# Substitutions in a minibinder against a DsrE family protein

The starting design was an 85-residue helical minibinder directed at a DsrE family protein from *Weissella soli*.

Target sequence: MDVIFHIDETIKWPTVLSNLKHMNEWYKQTGTTGTIELLINGEAVEQAMKASDVNFTEMIDRNIKIAVCQNSLDQRQIAKEDLKDAVSLVVPSGVVELAIKQQQGYSYIKP

Starting binder sequence: SNYTYEELTQILMQLSKKFLAQGEKEVTDYLIYAIMWAFMGKEKELEETIEDAKKALEEAGLDEEKEEVEKLLEELLEAMKERNQ

Predicted starting complex, target first:
Amino acid sequence: MDVIFHIDETIKWPTVLSNLKHMNEWYKQTGTTGTIELLINGEAVEQAMKASDVNFTEMIDRNIKIAVCQNSLDQRQIAKEDLKDAVSLVVPSGVVELAIKQQQGYSYIKP
Amino acid sequence: SNYTYEELTQILMQLSKKFLAQGEKEVTDYLIYAIMWAFMGKEKELEETIEDAKKALEEAGLDEEKEEVEKLLEELLEAMKERNQ
């Protein structure tokens, strides 16, 4: 089962992190396999920076694929080099990534 | 190249649909990303995505498709450079 979580507002980080944890726990408990991806766009890309205190460690430990929108970075003048090492991928457009993955059968979740 | 920028984009989109129907999700992603990087004028990102697409096709055992895709993606890169000067 493949899922894509979406965060675009800074205030949502605690809820999104909690939901990602619970989804990973459900995969482990049930033996479910598949990709858990987080797509970060809008203002939420600011917490993907090294300078941010938001902790990505649990997502890495749970093998969550972390994708950041390049358009959102450009709008905020954030360089790729300033992103946390935990970021798996920078995609050209967050909305296109969401559309592509849903077309591939991913369940869309915006907490 | 015999293809315009617009023709290359259309060919690559059709190939992405073909790969998706075959279950090659990573290859599909890389083709779509490449088209978008070219549209955005992101040369370094396009070059990196070409290498990622080649590796994904190799790992899938699709060597003939790898040659066709590589040629089309390199033509896309050149067409993008010509548009941007």
């Amino acid at each position: 089962m493949d899922v894509i979580f979406h965060i675009d507002e800074t205030i949502k980080w605690p809820t999104v992190l909690s939901n990602l944890k619970h989804m990973n726990e459900w995969y482990k408990q049930t033996g479910t396999t598949g990709t858990i991806e987080l797509l970060i766009n809008g203002e939420a890309v600011e917490q993907a920076m090294k300078a941010s205190d938001v902790n990505f460690t649990e997502m890495i430990d749970r093998n969550i694929k972390i994708a950041v929108c390049q358009n959102s970075l450009d709008q905020r003048q954030i360089a790729k080099e300033d992103l946390k090492d935990a970021v798996s991928l920078v995609v050209p457009s967050g909305v296109v990534e969401l559309a592509i993955k849903q077309q591939q059968g991913y369940s869309y979740i915006k907490p | 190249s015999n293809y315009t920028y617009e023709e290359l984009t259309q060919i690559l989109m059709q190939l992405s649909k073909k790969f998706l129907a075959q279950g090659e999700k990573e290859v599909t992603d890389y083709l779509i990303y490449a088209i978008m990087w070219a549209f955005m004028g992101k040369e370094k990102e396009l070059e990196e995505t070409i290498e990622d697409a080649k590796k994904a096709l190799e790992e899938a055992g699709l060597d003939e498709e790898k040659e066709e895709v590589e040629k089309l993606l390199e033509e896309l890169l050149e067409a993008m450079k010509e548009r941007n000067q």

The binder's second helix formed most of the interface. Toward one end, its Lys25 and Asp29 hydrogen-bonded to target Gln104 and formed salt bridges with target Asp2 and Lys101, respectively. Binder Ile32, Tyr33, Met36, Trp37 and Met40 covered a largely nonpolar surface around target Pro92. Beyond them, binder Lys42 and Glu45 paired with target Asp74 and Lys80.

All structures and outcomes were computed, and none was measured. Each mutant was compared with its parent, the best design up to that point.

## 1. Methionine 40 to phenylalanine

Much weaker binding was computed for methionine 40 to phenylalanine. The methionine had packed against target Gln70 and Pro92, whereas the ring touched Pro92 and Ser93. Binder Lys25 also lost its hold on target Gln104. A rigid ring may have fitted this site less well than a flexible chain.

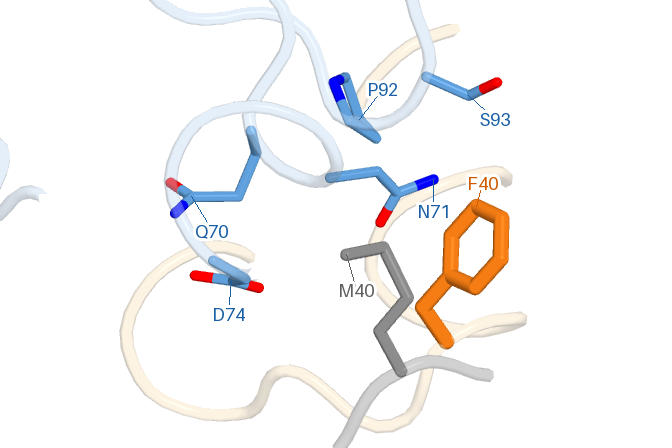
Methionine 40 to phenylalanine near target Gln70, Pro92 and Ser93, with the old side chain gray, the new one orange and target residues blue. Only one of the repeated predictions is pictured each time, with dashes for its possible hydrogen bonds; the text counts only contacts that most of the models share.

## 2. Tyrosine 33 to phenylalanine

The tyrosine 33 to phenylalanine mutant was modelled as a severely compromised binder. The ring still packed on target Leu89, Val91 and Pro92, but without the hydroxyl the hydrogen bond to target Glu97 disappeared. Binder Lys25 and Asp29 also lost contacts with target Gln104. The hydroxyl probably helped to position the helix.

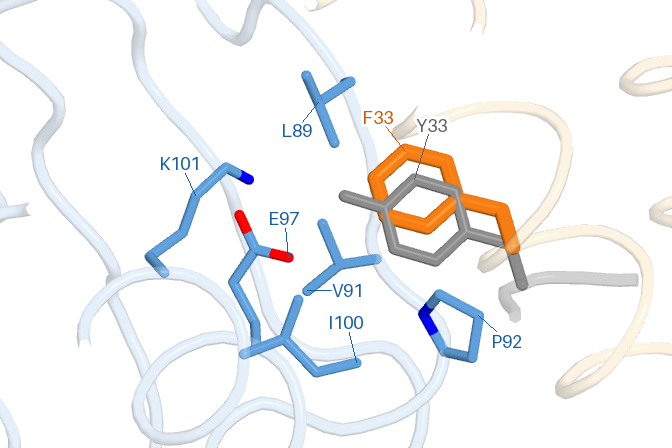
Tyrosine 33 to phenylalanine beside target Leu89, Val91, Pro92 and Glu97.

## 3. Threonine 28 to glutamine

Threonine 28 to glutamine yielded a binder predicted to grip the target more firmly. Threonine had only grazed target Gln104, while the longer glutamine hydrogen-bonded to both Gln103 and Gln104. The backbone of binder Lys25 gained a bond to target Gln104 as well. The added reach likely explained the gain, and this mutant became the parent.

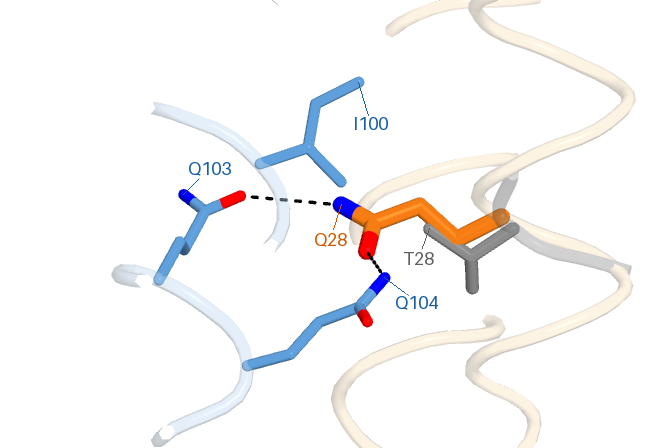
Threonine 28 to glutamine beside target Ile100, Gln103 and Gln104.

## 4. Lysine 25 to arginine

Against the parent, lysine 25 to arginine was predicted to tie on binding. Arginine preserved the positive charge, the salt bridge to target Asp2 and most interactions with target Gln104, although the bond from its own backbone was lost. Lysine was retained.

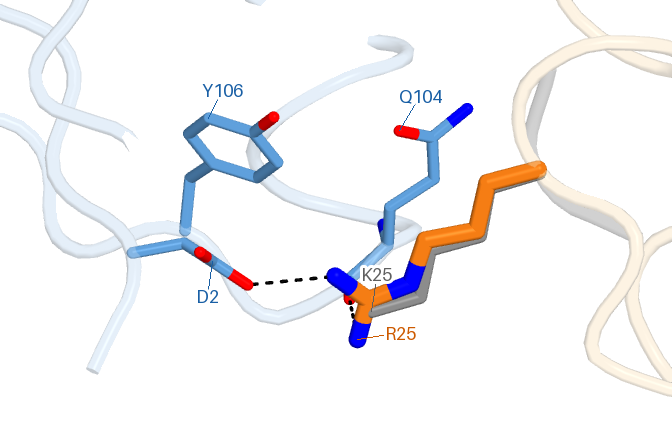
Lysine 25 to arginine near target Asp2, Gln104 and Tyr106.

## 5. Tyrosine 5 to phenylalanine and methionine 36 to glutamate

Tighter binding was computed for tyrosine 5 to phenylalanine combined with methionine 36 to glutamate. Binder position 5 made no stable target contact in either form. Glu36 packed on target Pro92 and Val96, as methionine had, but no longer on Ser93. These contacts did not explain the gain, and neither substitution was tested alone. Both were carried forward.

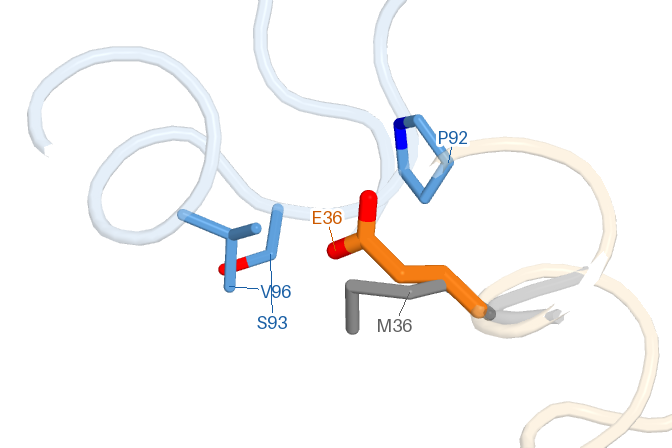
Methionine 36 to glutamate beside target Pro92, Ser93 and Val96.

## 6. Lysine 25 to leucine and tyrosine 33 to leucine

The mutant combining lysine 25 to leucine with tyrosine 33 to leucine was modelled as a far poorer binder. Leu25 gave up target Asp2 and Gln104. Leu33 touched only target Val91, losing the tyrosine's hydrogen bonds to Glu97 and Lys101. The binder shifted, bringing more of its first helix against target Ile100 and Gln104. Removing the tyrosine was a plausible cause, given mutant 2, but the two effects were not separated.

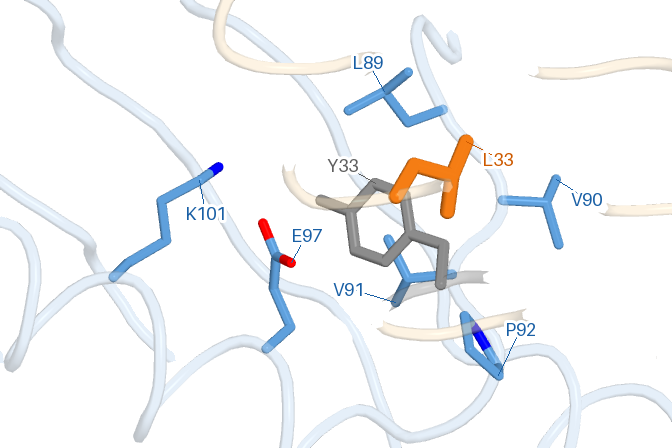
Tyrosine 33 to leucine near target Val91, Pro92, Glu97 and Lys101.

## 7. Tyrosine 33 to glutamine

Tyrosine 33 to glutamine gave a binder expected to hold the target less firmly. Despite its polar amide, glutamine reproduced neither hydrogen bond, to target Glu97 or Lys101, and packed only on Pro92. Polarity was apparently insufficient without the length and flat surface of tyrosine.

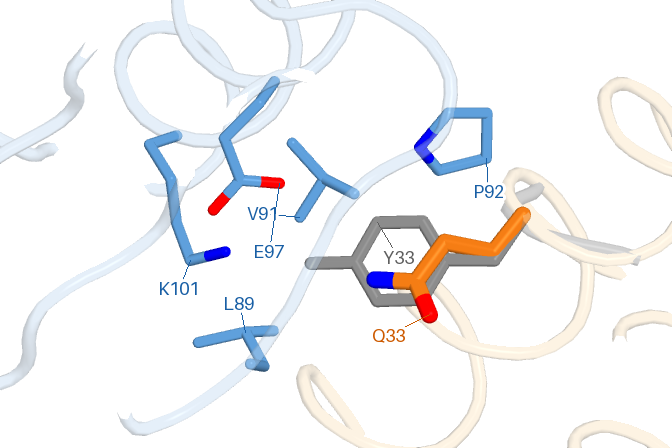
Tyrosine 33 to glutamine near target Val91, Pro92, Glu97 and Lys101.

## 8. Aspartate 29 to asparagine

Aspartate 29 to asparagine was predicted to finish level with the parent. The neutral amide kept the hydrogen bond to target Gln104 and lost the salt bridge to target Lys101, suggesting that this charge pair contributed little overall. The substitution was not kept.

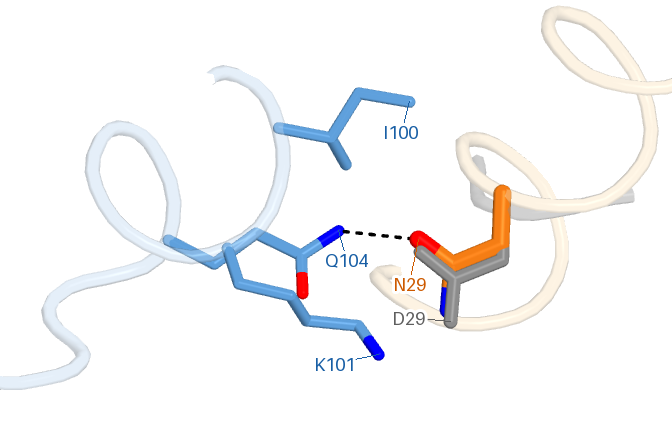
Aspartate 29 to asparagine beside target Ile100, Lys101 and Gln104.

## 9. Aspartate 29 to threonine

Stronger binding was computed for aspartate 29 to threonine. Like asparagine, threonine bonded to target Gln104 without the Lys101 salt bridge, so charge removal alone was an unlikely explanation. Binder Tyr33 now also packed on target Ile100, and the compact, partly nonpolar threonine may have allowed a closer fit there. This mutant became the parent.

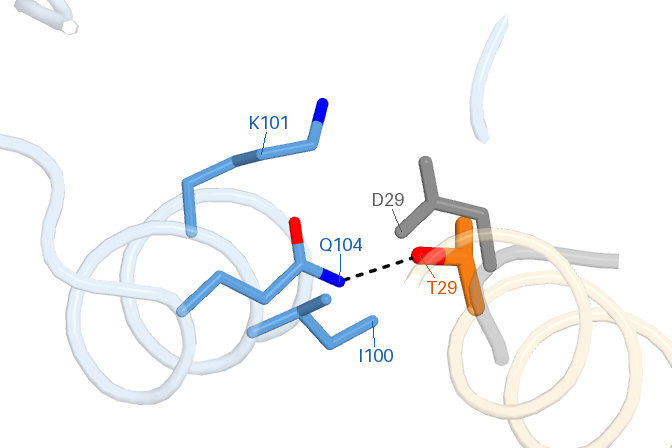
Aspartate 29 to threonine beside target Ile100, Lys101 and Gln104.

## 10. Lysine 25 to glutamate

In the model, lysine 25 to glutamate behaved much like the parent, whose Lys25 no longer paired with target Asp2. Glutamate lost the bond to the backbone of target Gln104, but still packed on that residue and bonded to it through its own backbone. Charge seemed to matter little here, and lysine stayed.

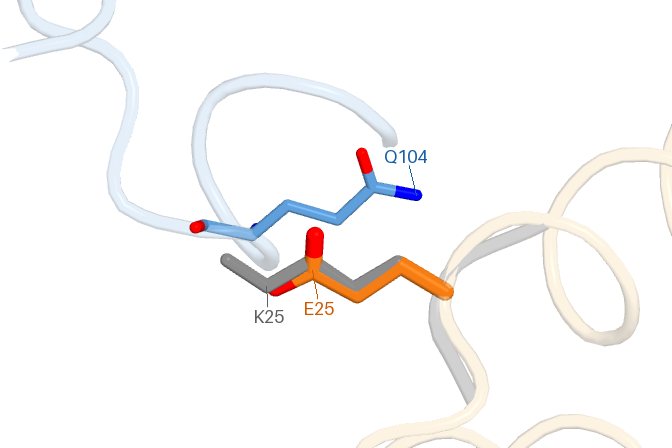
Lysine 25 to glutamate beside target Gln104.

## 11. Tryptophan 37 to methionine

Tryptophan 37 to methionine produced a binder with a much looser predicted grip. The indole had spanned target Gln70, Val91 and Pro92, whereas methionine reached only Pro92. Binder Tyr33 also lost contact with target Ile100. A narrow chain probably could not cover the same surface as the broad ring.

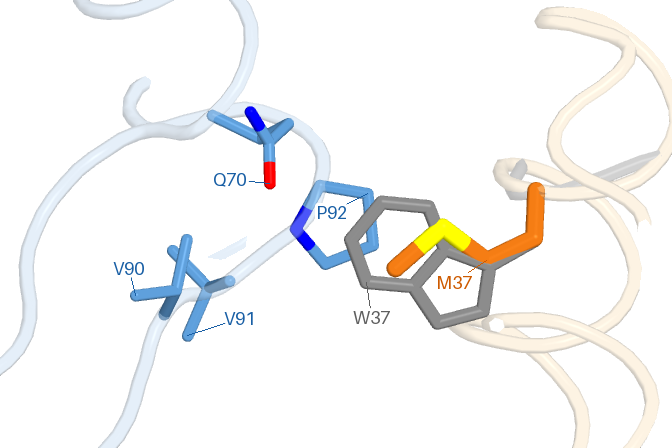
Tryptophan 37 to methionine near target Gln70, Val91 and Pro92.

## 12. Glutamine 28 to methionine

Against the parent, glutamine 28 to methionine was a predicted draw. Hydrogen bonds to target Gln103 and Gln104 gave way to packing on those residues and Ile100. A long, flexible side chain could apparently serve through either chemistry. Glutamine was retained.

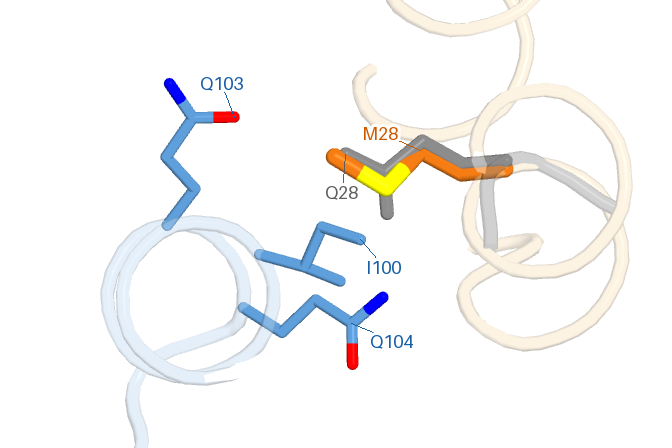
Glutamine 28 to methionine beside target Ile100, Gln103 and Gln104.

## 13. Tyrosine 33 to methionine

Weaker binding was computed for tyrosine 33 to methionine. Tyrosine had lain against target Leu89, Val91, Pro92, Glu97 and Ile100 while hydrogen-bonding to Glu97, and methionine kept only Pro92. Every replacement had lost the Glu97 bond, consistent with a need for a hydroxyl placed by a ring. The contacts did not explain why phenylalanine had cost more.

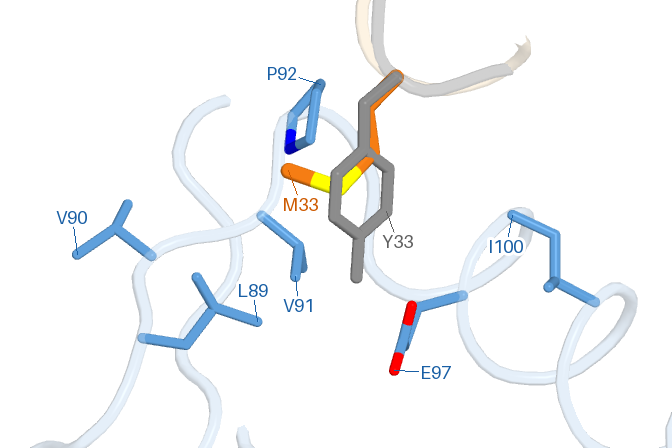
Tyrosine 33 to methionine near target Leu89, Val91, Pro92, Glu97 and Ile100.

## 14. Lysine 25 to tyrosine

The lysine 25 to tyrosine mutant was modelled as roughly equivalent to the parent. Like glutamate, tyrosine kept the packing on target Gln104 and the bond made by the binder's backbone, while losing the bond to the target's backbone. The ring found no new partner and was not adopted.

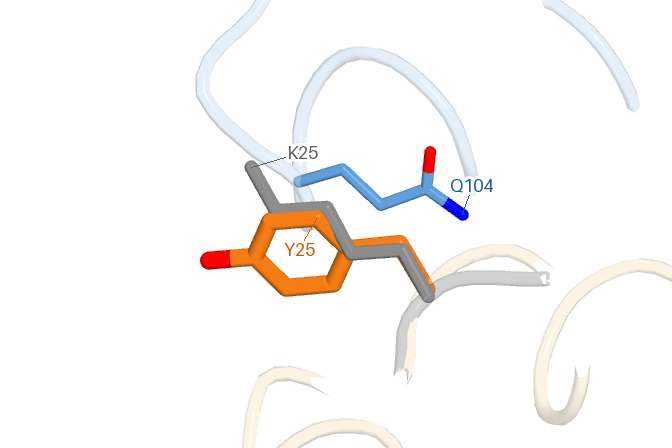
Lysine 25 to tyrosine beside target Gln104.

## 15. Lysine 25 to asparagine

Lysine 25 to asparagine yielded a binder expected to grip about as firmly as the parent. The short amide kept the same contacts with target Gln104 as tyrosine had, suggesting that side-chain size also mattered little. Lysine again stayed.

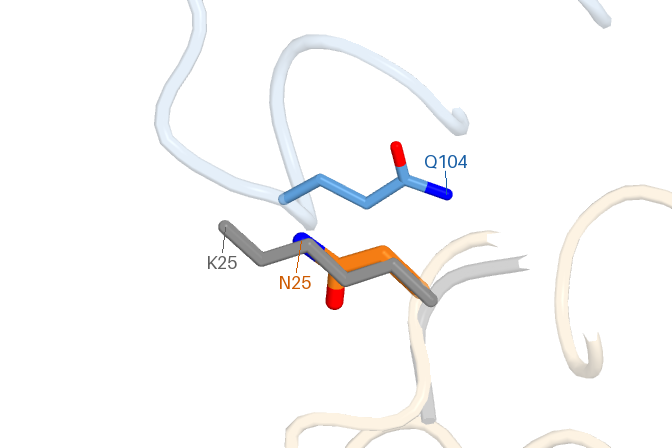
Lysine 25 to asparagine beside target Gln104.

## 16. Glutamine 28 to isoleucine

Glutamine 28 to isoleucine was predicted to lose to the parent on binding. The hydrogen bonds to target Gln103 and Gln104 vanished, and no stable contact replaced them. Isoleucine, branched near the backbone like the original threonine, probably lacked the reach of glutamine and methionine.

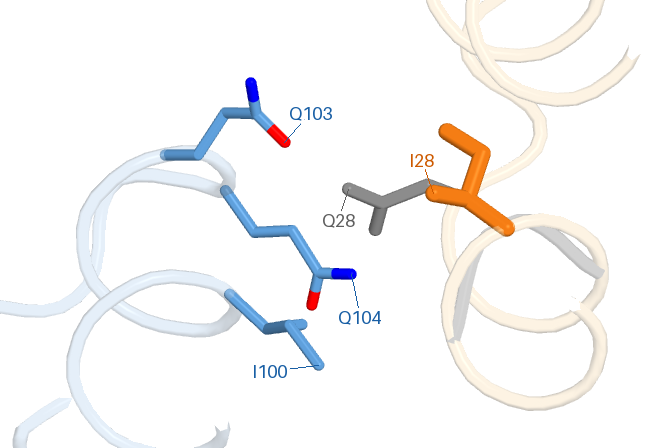
Glutamine 28 to isoleucine near target Ile100, Gln103 and Gln104.

## 17. Leucine 76 to phenylalanine

Essentially unaltered binding was computed for leucine 76 to phenylalanine. Neither side chain, on the binder's fourth helix, made stable contact with the target. Packing on target Ile100 passed from binder Tyr33 to Thr29 without evident consequence, and leucine was retained.

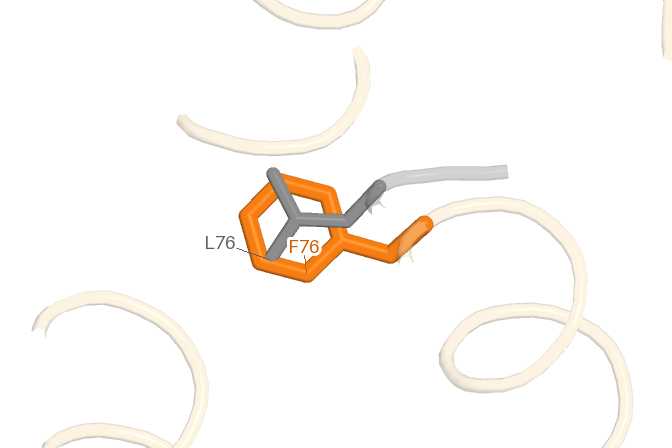
Leucine 76 to phenylalanine, with no target residue close enough to be drawn.

## The resulting design and what the target favored

Mutant 9 was the best design overall, with a confidently modelled interface and far stronger predicted binding than the start. It carried tyrosine 5 to phenylalanine, threonine 28 to glutamine, aspartate 29 to threonine and methionine 36 to glutamate.

Final binder sequence: SNYTFEELTQILMQLSKKFLAQGEKEVQTYLIYAIEWAFMGKEKELEETIEDAKKALEEAGLDEEKEEVEKLLEELLEAMKERNQ

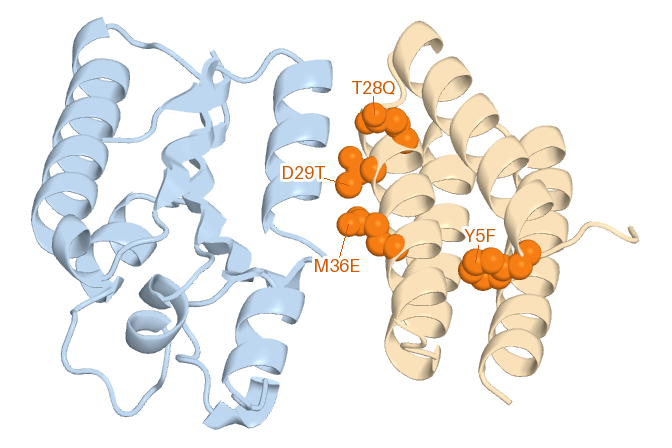
The final complex, with the target pale blue, the binder pale orange and the side chains that differ from the start shown as orange spheres.

The predictions favored a helix anchored around target Pro92 by binder Tyr33, Trp37 and Met40. Position 33 called for both a ring and a hydroxyl directed at target Glu97, position 37 for a broad aromatic surface, and position 40 for a flexible chain reaching target Gln70.

Near target Ile100, Gln103 and Gln104, the models preferred a long, unbranched residue at binder position 28, either glutamine or methionine, and threonine at 29, where a negative charge was dispensable. Binder position 25 tolerated varied sizes and charges. Binder Phe5 and Glu36 were supported only as a pair, while Leu20, Ile32, Lys42 and Glu45 made contacts that went untested.

The changes to avoid, on these predictions, were replacing binder Tyr33, narrowing Trp37 to methionine, placing phenylalanine at 40, and using threonine or isoleucine at 28.